Engineer: What surface does this nanobody cover on its target, a GCN5-related N-acetyltransferase family protein from Sphingobium?

Target: MDELQNVRDNEGEGRYELEGEGGTAIATYDRRDGALVFTHTQVPKALEGQGIASRLIAGALADVREKGLKVVPLCGFVAGYLDRHPEDQDLLALDAPG

Starting binder: EVQLQASGGGLVQAGGSLRLSCAASGRTSSILLSAWFRQAPGKEREFVTAIFRSGRSPSYTDSVKGRFTISRDNAKNTVYLEMNSLKPEDTAVYYCATIAYRSGYSGSYGPAEEYWGQGTQVTVSS

Here is the predicted structure of the unmutated complex.
């Protein structure tokens, strides 16, 4: 399918986006040195139950890997996605504030 | 809040073993993953290992693979780091950390926060 190719990095807004019929699913991030800190995942009600959040995160993590970045999962969905997909756990980072 | 207490560090000869503990209290059911980091003198803090809520497929940094094992005892809300075949380069302060849902959130899209314990010193002598 085209889901991973349709996930876009909206750098100006600091979020990954996946458009569907009835809305856009988003995964919001803050950029840190070498990593993206995922803080919020939102799926419009019209798109719930279609697996769109999982497809969004899959596409986002593929893009993160291509860019040589890591992921700090300060969002339960992203943390849960990594738990369910061991092949992506090498991307894990923690943002250890000093 | 989640509070973490790391313990079990000490002085050990090269080739020896230690087991570190990270006891969690507070909102422990909201923990999504637990991790160990370490910091050697003059170096940046580095990732060692993590275990997720499911407990499957823990990840390890390359330098400790085959020597270190992370595990969890849910009844005690404690995560362990078993360190075998210790080397002088493993000398560091070891920190445990968690990511847990923010207070009042438990839905799959809920926000999460990092929580850190105090460090425990591991010194490996030759």
């Amino acid at each position: 399918m085209d889901e991973l190719q349709n996930v876009r990095d909206n750098e100006g807004e600091g979020r990954y986006e996946l458009e569907g019929e009835g809305g856009t699913a988003i995964a919001t991030y803050d950029r840190r040195d070498g990593a993206l800190v995922f803080t919020h995942t939102q799926v419009p009600k019209a798109l719930e139950g279609q697996g769109i959040a999982s497809r969004l995160i899959a596409g986002a993590l593929a893009d993160v890997r291509e860019k040589g970045l890591k992921v700090v999962p300060l969002c339960g969905f992203v943390a849960g996605y990594l738990d369910r997909h061991p092949e992506d756990q090498d991307l894990l980072a923690l943002d250890a504030p000093g | 809040e989640v509070q973490l207490q790391a313990s079990g560090g000490g002085l050990v000869q090269a080739g020896g073993s230690l087991r570190l503990s990270c006891a969690a209290s507070g909102r422990t059911s909201s923990i999504l993953l637990s991790a160990w980091f370490r910091q050697a003198p003059g170096k940046e803090r580095e990732f060692v290992t993590a275990i997720f809520r499911s407990g499957r497929s823990p990840s390890y940094t390359d330098s400790v693979k085959g020597r270190f094992t992370i595990s969890r005892d849910n009844a005690k809300n404690t995560v362990y780091l078993e360190m075998n075949s210790l080397k002088p380069e493993d000398t560091a302060v070891y920190y445990c950390a968690t990511i847990a849902y923010r207070s009042g959130y438990s839905g799959s899209y809920g926000p999460a926060e990092e929580y850190w314990g105090q460090g425990t010193q591991v010194t490996v002598s030759s």

Analyst: It spans strand edges, a loop running into a helix, and a leucine-rich stretch near the C-terminus. All structures and outcomes here are model predictions, and experiments might disagree. Numbering is sequential along each chain, with no antibody scheme. Each variant is compared with the template, the best design so far, which stays unless I say otherwise.

Engineer: Binder S54 hydrogen-bonds to target D83, and E114 lies against target L74, L94 and D95. How does affinity compare with S54D and E114D?

Analyst: It is predicted to be far lower, with no reliable pose. Aspartate at 54 may repel target D83, though either edit could be responsible.

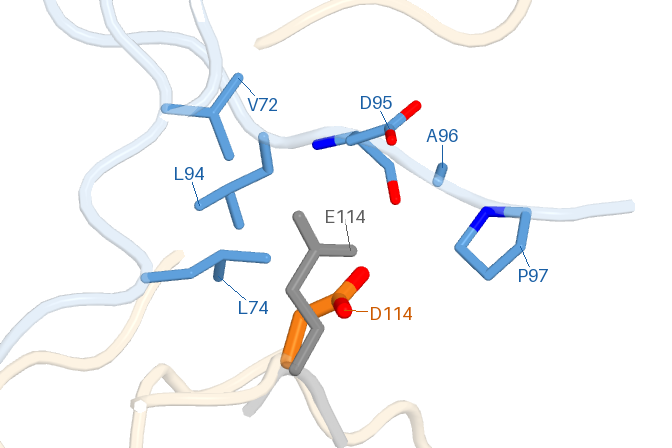
E114D overlaid on the template's pose near target L74, L94 and D95, with old side chain gray, new orange and target blue. Only one of the repeated predictions is pictured each time, with dashes for its possible hydrogen bonds; the discussion ignores those that don't recur across predictions.

Engineer: Do F52Y, R56Y, I99L and Y109F help or hurt? F52 touches target L82, D83 and Q89, and R56 has no steady partner. I99 meets target P73, L74 and L94, and Y109 meets target T41, V43, A53 and F77.

Analyst: Together they are a large predicted liability. The binder finds no dependable placement, so even similar side chains can be disruptive in combination.

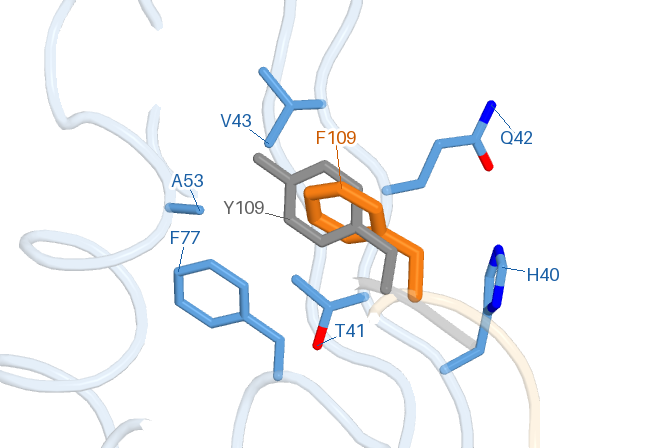
Y109F near target T41, V43, A53 and F77.

Engineer: Which way does I99L alone move binding, given isoleucine's contacts with target P73, L74 and L94?

Analyst: Sharply downward, in the prediction. Leucine keeps target P73 and L74 but loses L94. It branches farther from the backbone, which probably leaves a gap in this hydrophobic patch.

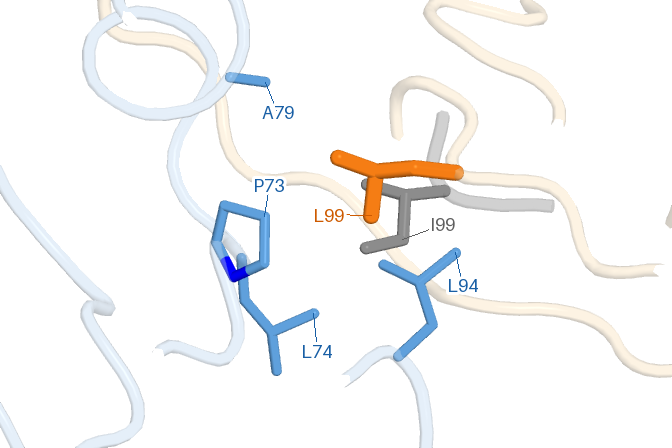
I99L near target P73, L74 and L94.

Engineer: What about L32F, F52I, Y109I and E114N? L32 rests on target A79, and the others hold their starting contacts.

Analyst: Expected affinity is much lower, and the pose is uncertain. Losing two interface aromatics could matter, but no edit is isolated.

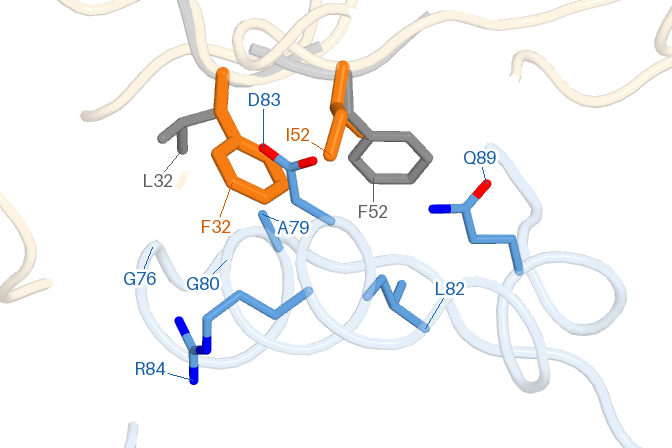
F52I and L32F overlaid on the template's pose near target A79, L82 and D83.

Engineer: Is L32Y, at that contact with target A79, an improvement or a liability?

Analyst: A severe liability, as modelled. Tyrosine hydrogen-bonds to the backbone of target P73 and touches G76 and A79, while binder F52 also reaches A79. But backbone hydrogen bonds vanish between binder S54 and target D83, and between binder G110 and target G76. Binder E114 also stops packing against target D95. The larger ring seems to displace its neighbors.

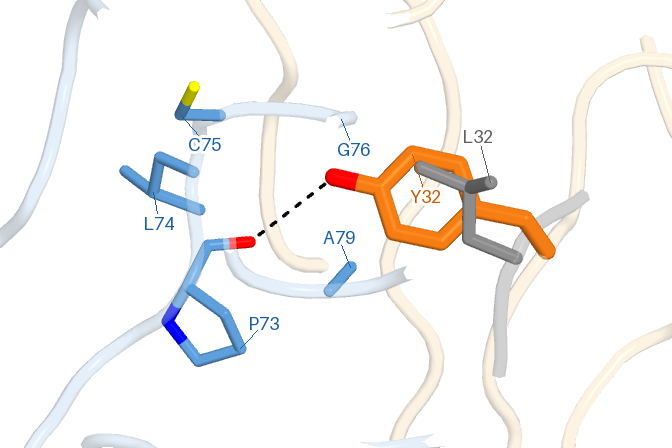
L32Y near target P73, G76 and A79.

Engineer: Where does binding go with I99L and A112G? I99 sits in the hydrophobic patch, and A112 both touches target L74 and pairs with its backbone.

Analyst: Far down, by prediction, with no settled pose. I99L is already costly here, and glycine may loosen the backbone pairing too.

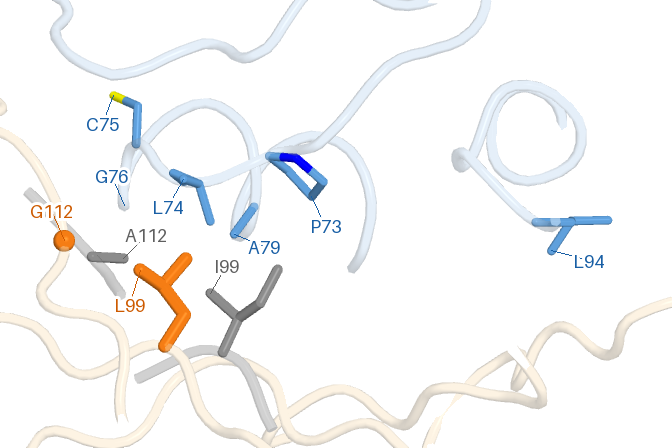
I99L and A112G near target P73, L74 and L94.

Engineer: S57 touches target P86, and S59 grazes target Q89. How does affinity compare with S57D and S59N?

Analyst: Computed affinity is roughly unchanged. Binder D57 keeps target P86, and N59 settles against target Q89. This edge appears to tolerate polar replacements.

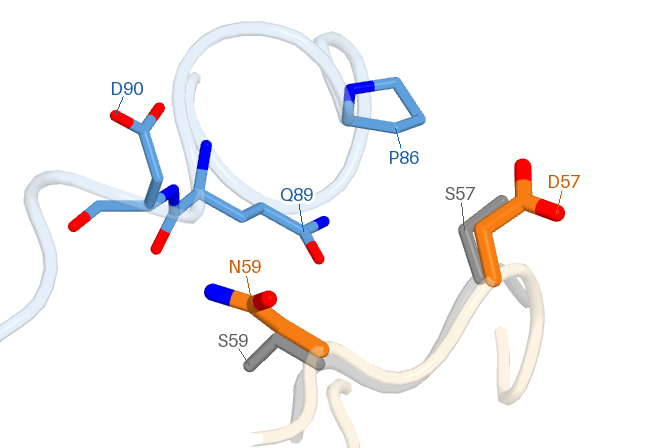
S57D and S59N near target P86 and Q89.

Engineer: Do L33H, S54T, I99P and G110R improve binding? L33 touches target L92, S54 bonds to target D83, I99 meets target P73, L74 and L94, and G110 pairs with target G76's backbone.

Analyst: They are predicted to harm it badly, leaving no trustworthy pose. Proline could distort CDR3 and arginine could crowd the glycine's site, but the causes cannot be separated.

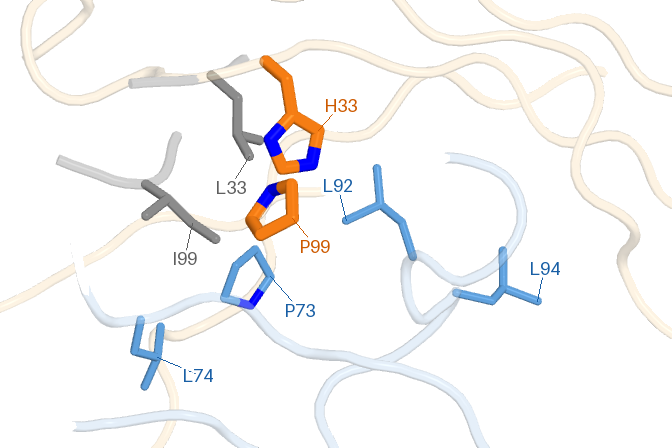
L33H and I99P near target P73, L74, L92 and L94.

Engineer: Which direction for R53K and S57I? R53 brushes target D83, and S57 sits on target P86.

Analyst: Upward in the model, making this the template. K53 still brushes target D83, and I57 only skims target Q89. Binder R56 now touches target P86 and bonds to D83's backbone, while binder L33 gains target L94 as W116 loses it. The benefit may come from those neighbors resettling.

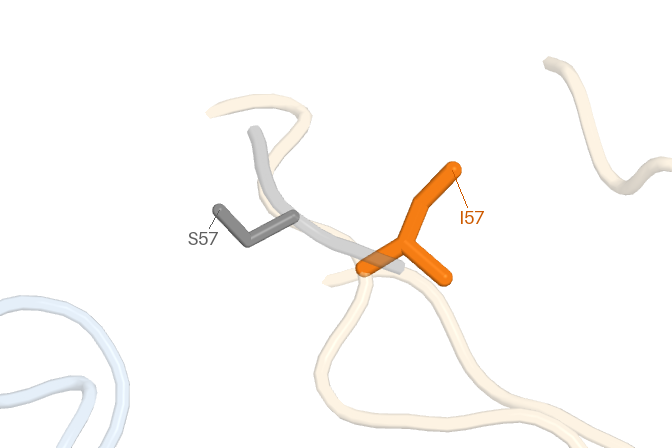
S57I with the old binder overlaid on the new pose, and no target residue close enough to draw.

Engineer: Y101 rests on target G76, and R102 has no lasting contact. What happens to affinity with Y101E and R102L?

Analyst: It is predicted to be comparable. E101 keeps target G76, L102 stays free, and binder Y109 adds a backbone bond to target T41. The ring at 101 seems dispensable.

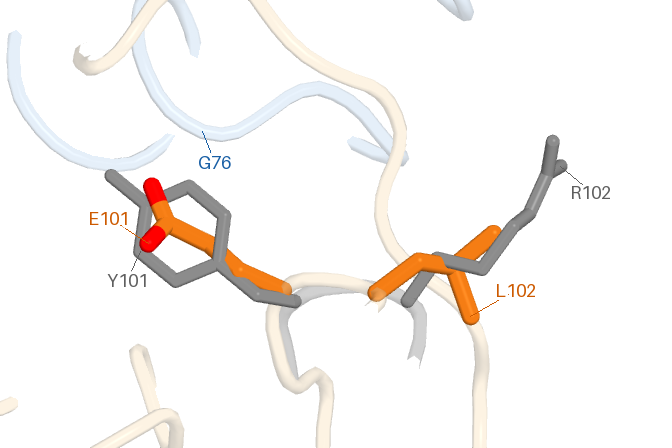
Y101E and R102L near target G76.

Engineer: Are F52I, I57F, S108R and Y109R a gain or a liability? F52 and Y109 hold their starting contacts, I57 skims target Q89, and S108 pairs with target F77's backbone.

Analyst: A major predicted liability, without a credible pose. Arginine at 109 plausibly suits target V43 and F77 poorly, though the other edits cloud that reading.

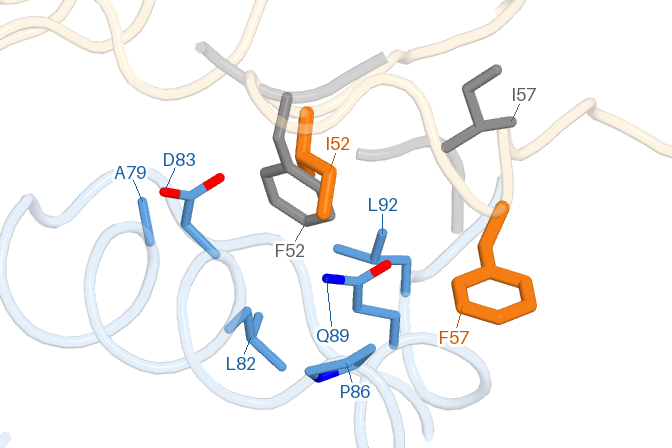
F52I and I57F near target L82, D83 and Q89.

Engineer: E114 now only grazes target V72, L74, L94 and D95. Where does E114L move binding?

Analyst: Up, according to the prediction, and it becomes the template. Leucine merely brushes target L74, while binder P58 gains target L92. Removing a negative charge beside target D95 and nonpolar residues may matter more than new packing.

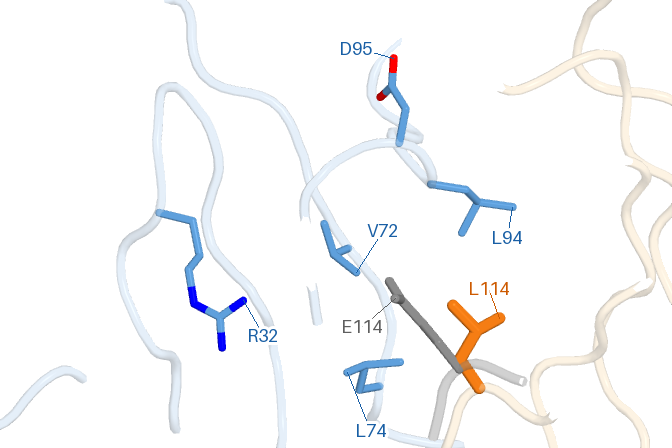
E114L near target V72, L74, L94 and D95.

Engineer: How do L32R and F52I compare? L32 now touches target G76 and A79, and F52 covers target L82, D83 and Q89.

Analyst: Modelled affinity is far lower, and no pose is convincing. Arginine may be too long and charged for that small nonpolar site, and isoleucine lacks phenylalanine's broad face.

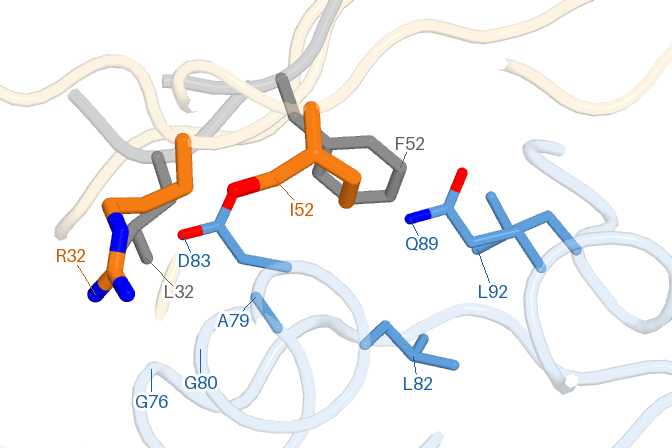
F52I and L32R near target G76, A79, L82 and Q89.

Engineer: Do S30G, K53R, Y101R and G107S help? S30 and G107 lack steady contacts, K53 grazes target D83, and Y101 touches target G76.

Analyst: They are predicted to be neutral. G30 and S107 remain unengaged, R53 grazes target D83, and R101 only brushes target G76. These positions look peripheral.

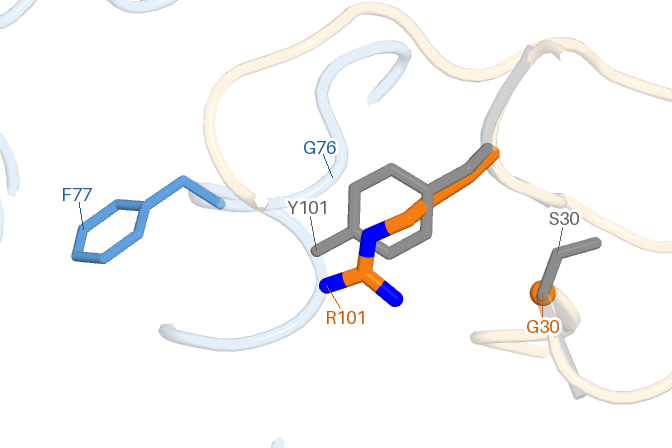
Y101R and S30G near target G76 and F77.

Engineer: R56 lies against target P86 and Q89. Which way does R56L go?

Analyst: Computed binding stays put. Leucine makes only glancing contact with target D83, P86 and Q89, so arginine's charge and closer fit apparently add little.

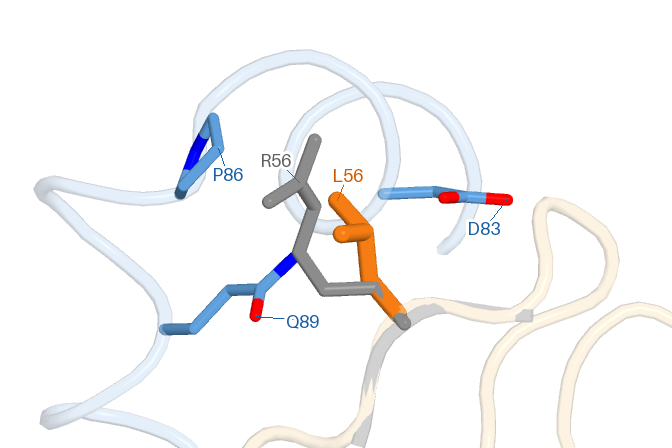
R56L near target D83, P86 and Q89.

Engineer: What is the affinity with L32D, L33G, S54N and Y109D? L32 touches target G76 and A79, L33 touches target L94, and S54 bonds to target D83. Y109 keeps its packing and now pairs with target T41's backbone.

Analyst: Much lower, the model suggests, with the placement unresolved. Swapping hydrophobic side chains for acids and glycine probably strips away too much packing.

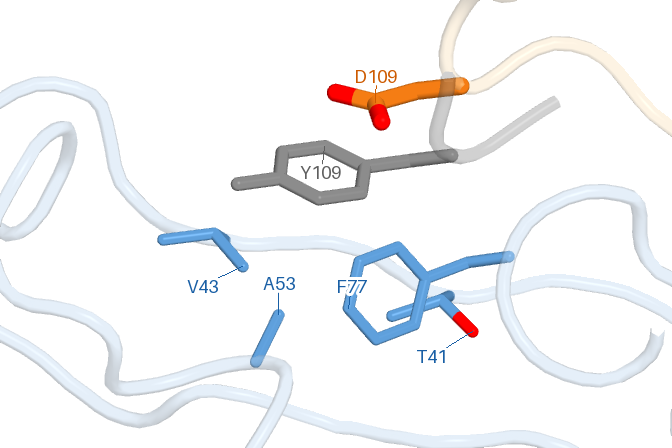
Y109D overlaid on the template's pose near target T41, V43, A53 and F77.

Engineer: Do S30G, A50V, I99L and S108P help or hurt? S30 is unengaged, A50 grazes target L94, I99 meets target P73, L74 and L94, and S108 pairs with target F77's backbone.

Analyst: They improve predicted binding and form the new template. V50 packs against target L92 and L94, L99 retains only target P73, P108 keeps the backbone bond, and G30 stays free. Binder F37 gains target D95, and target L92 trades binder P58 for F52. Valine may supply the packing that I99L gives up, and proline may stiffen CDR3, but neither is isolated.

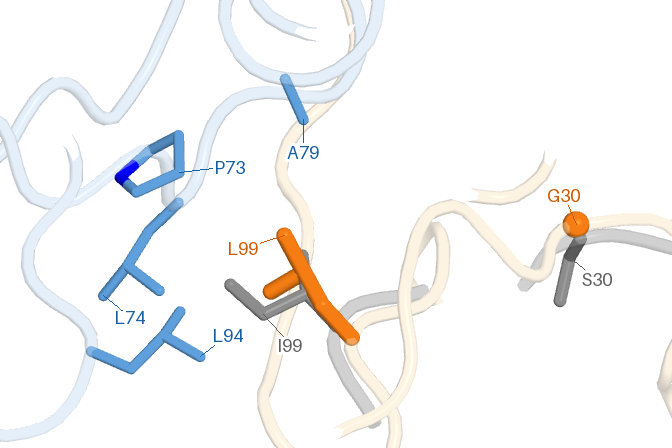
I99L and S30G near target P73, L74 and L94.

Engineer: Which direction for S54T and P111L? S54 bonds to target D83, and P111 lightly touches target T39, L74, C75 and G76.

Analyst: Downward, as computed. T54 touches target D83 and keeps one hydrogen bond but loses the backbone one. L111 packs on target T39 and L74, while binder A112 loses target C75. The added bulk may disturb both loops.

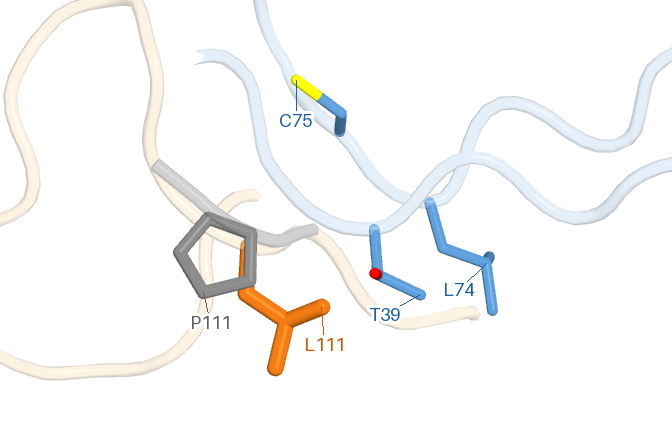
P111L near target T39, L74 and C75.

Engineer: P58 rests on target Q89. How does affinity compare with P58E?

Analyst: It is predicted to be lower. Glutamate keeps target Q89, and binder R56 bonds to target D83's backbone, so contacts don't explain the drop. Lost rigidity or repulsion from target D90 might.

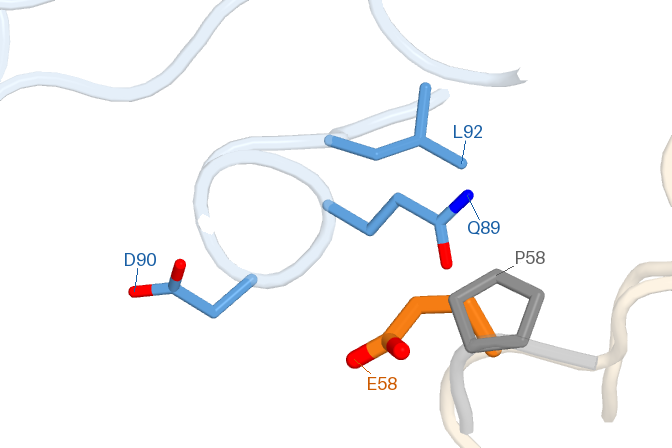
P58E near target Q89, D90 and L92.

Engineer: Which design is best overall?

Analyst: The one carrying S30G, A50V, R53K, S57I, I99L, S108P and E114L. It is predicted to bind far better than the start, with a confidently modelled interface.

Final binder: EVQLQASGGGLVQAGGSLRLSCAASGRTSGILLSAWFRQAPGKEREFVTVIFKSGRIPSYTDSVKGRFTISRDNAKNTVYLEMNSLKPEDTAVYYCATLAYRSGYSGPYGPAELYWGQGTQVTVSS

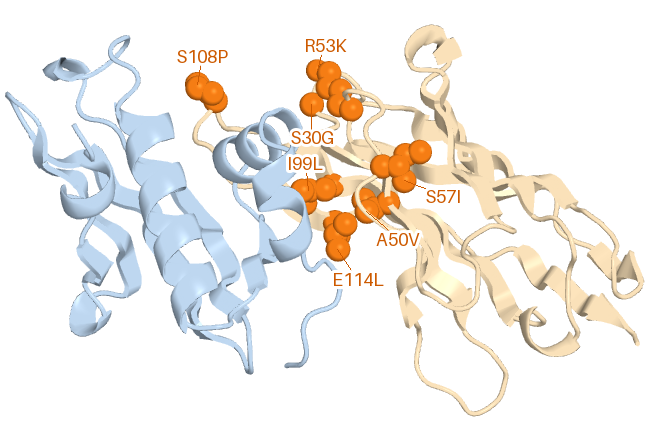
The final complex, target pale blue and binder pale orange, with changed side chains as orange spheres.

Engineer: What does this target want from a binder?

Analyst: The predictions favor a CDR3 whose residues 108, 109, 110 and 112 pair with the backbones of target F77, T41, G76 and L74. They favor keeping binder Y109 against target V43 and F77, and F52 against target L82 and Q89, although neither is edited alone. Serine suits binder position 54 beside target D83, and leucine suits 32 beside target A79.

Target L92 and L94 call for hydrophobic cover, supplied by binder L33, F37, V50 and F52. Binder 114 does better as leucine than glutamate, while 53, 56, 57 and 101 look tolerant. The predictions argue against tyrosine at binder 32, glutamate at 58, I99L without compensating changes, and extra bulk that costs backbone hydrogen bonds.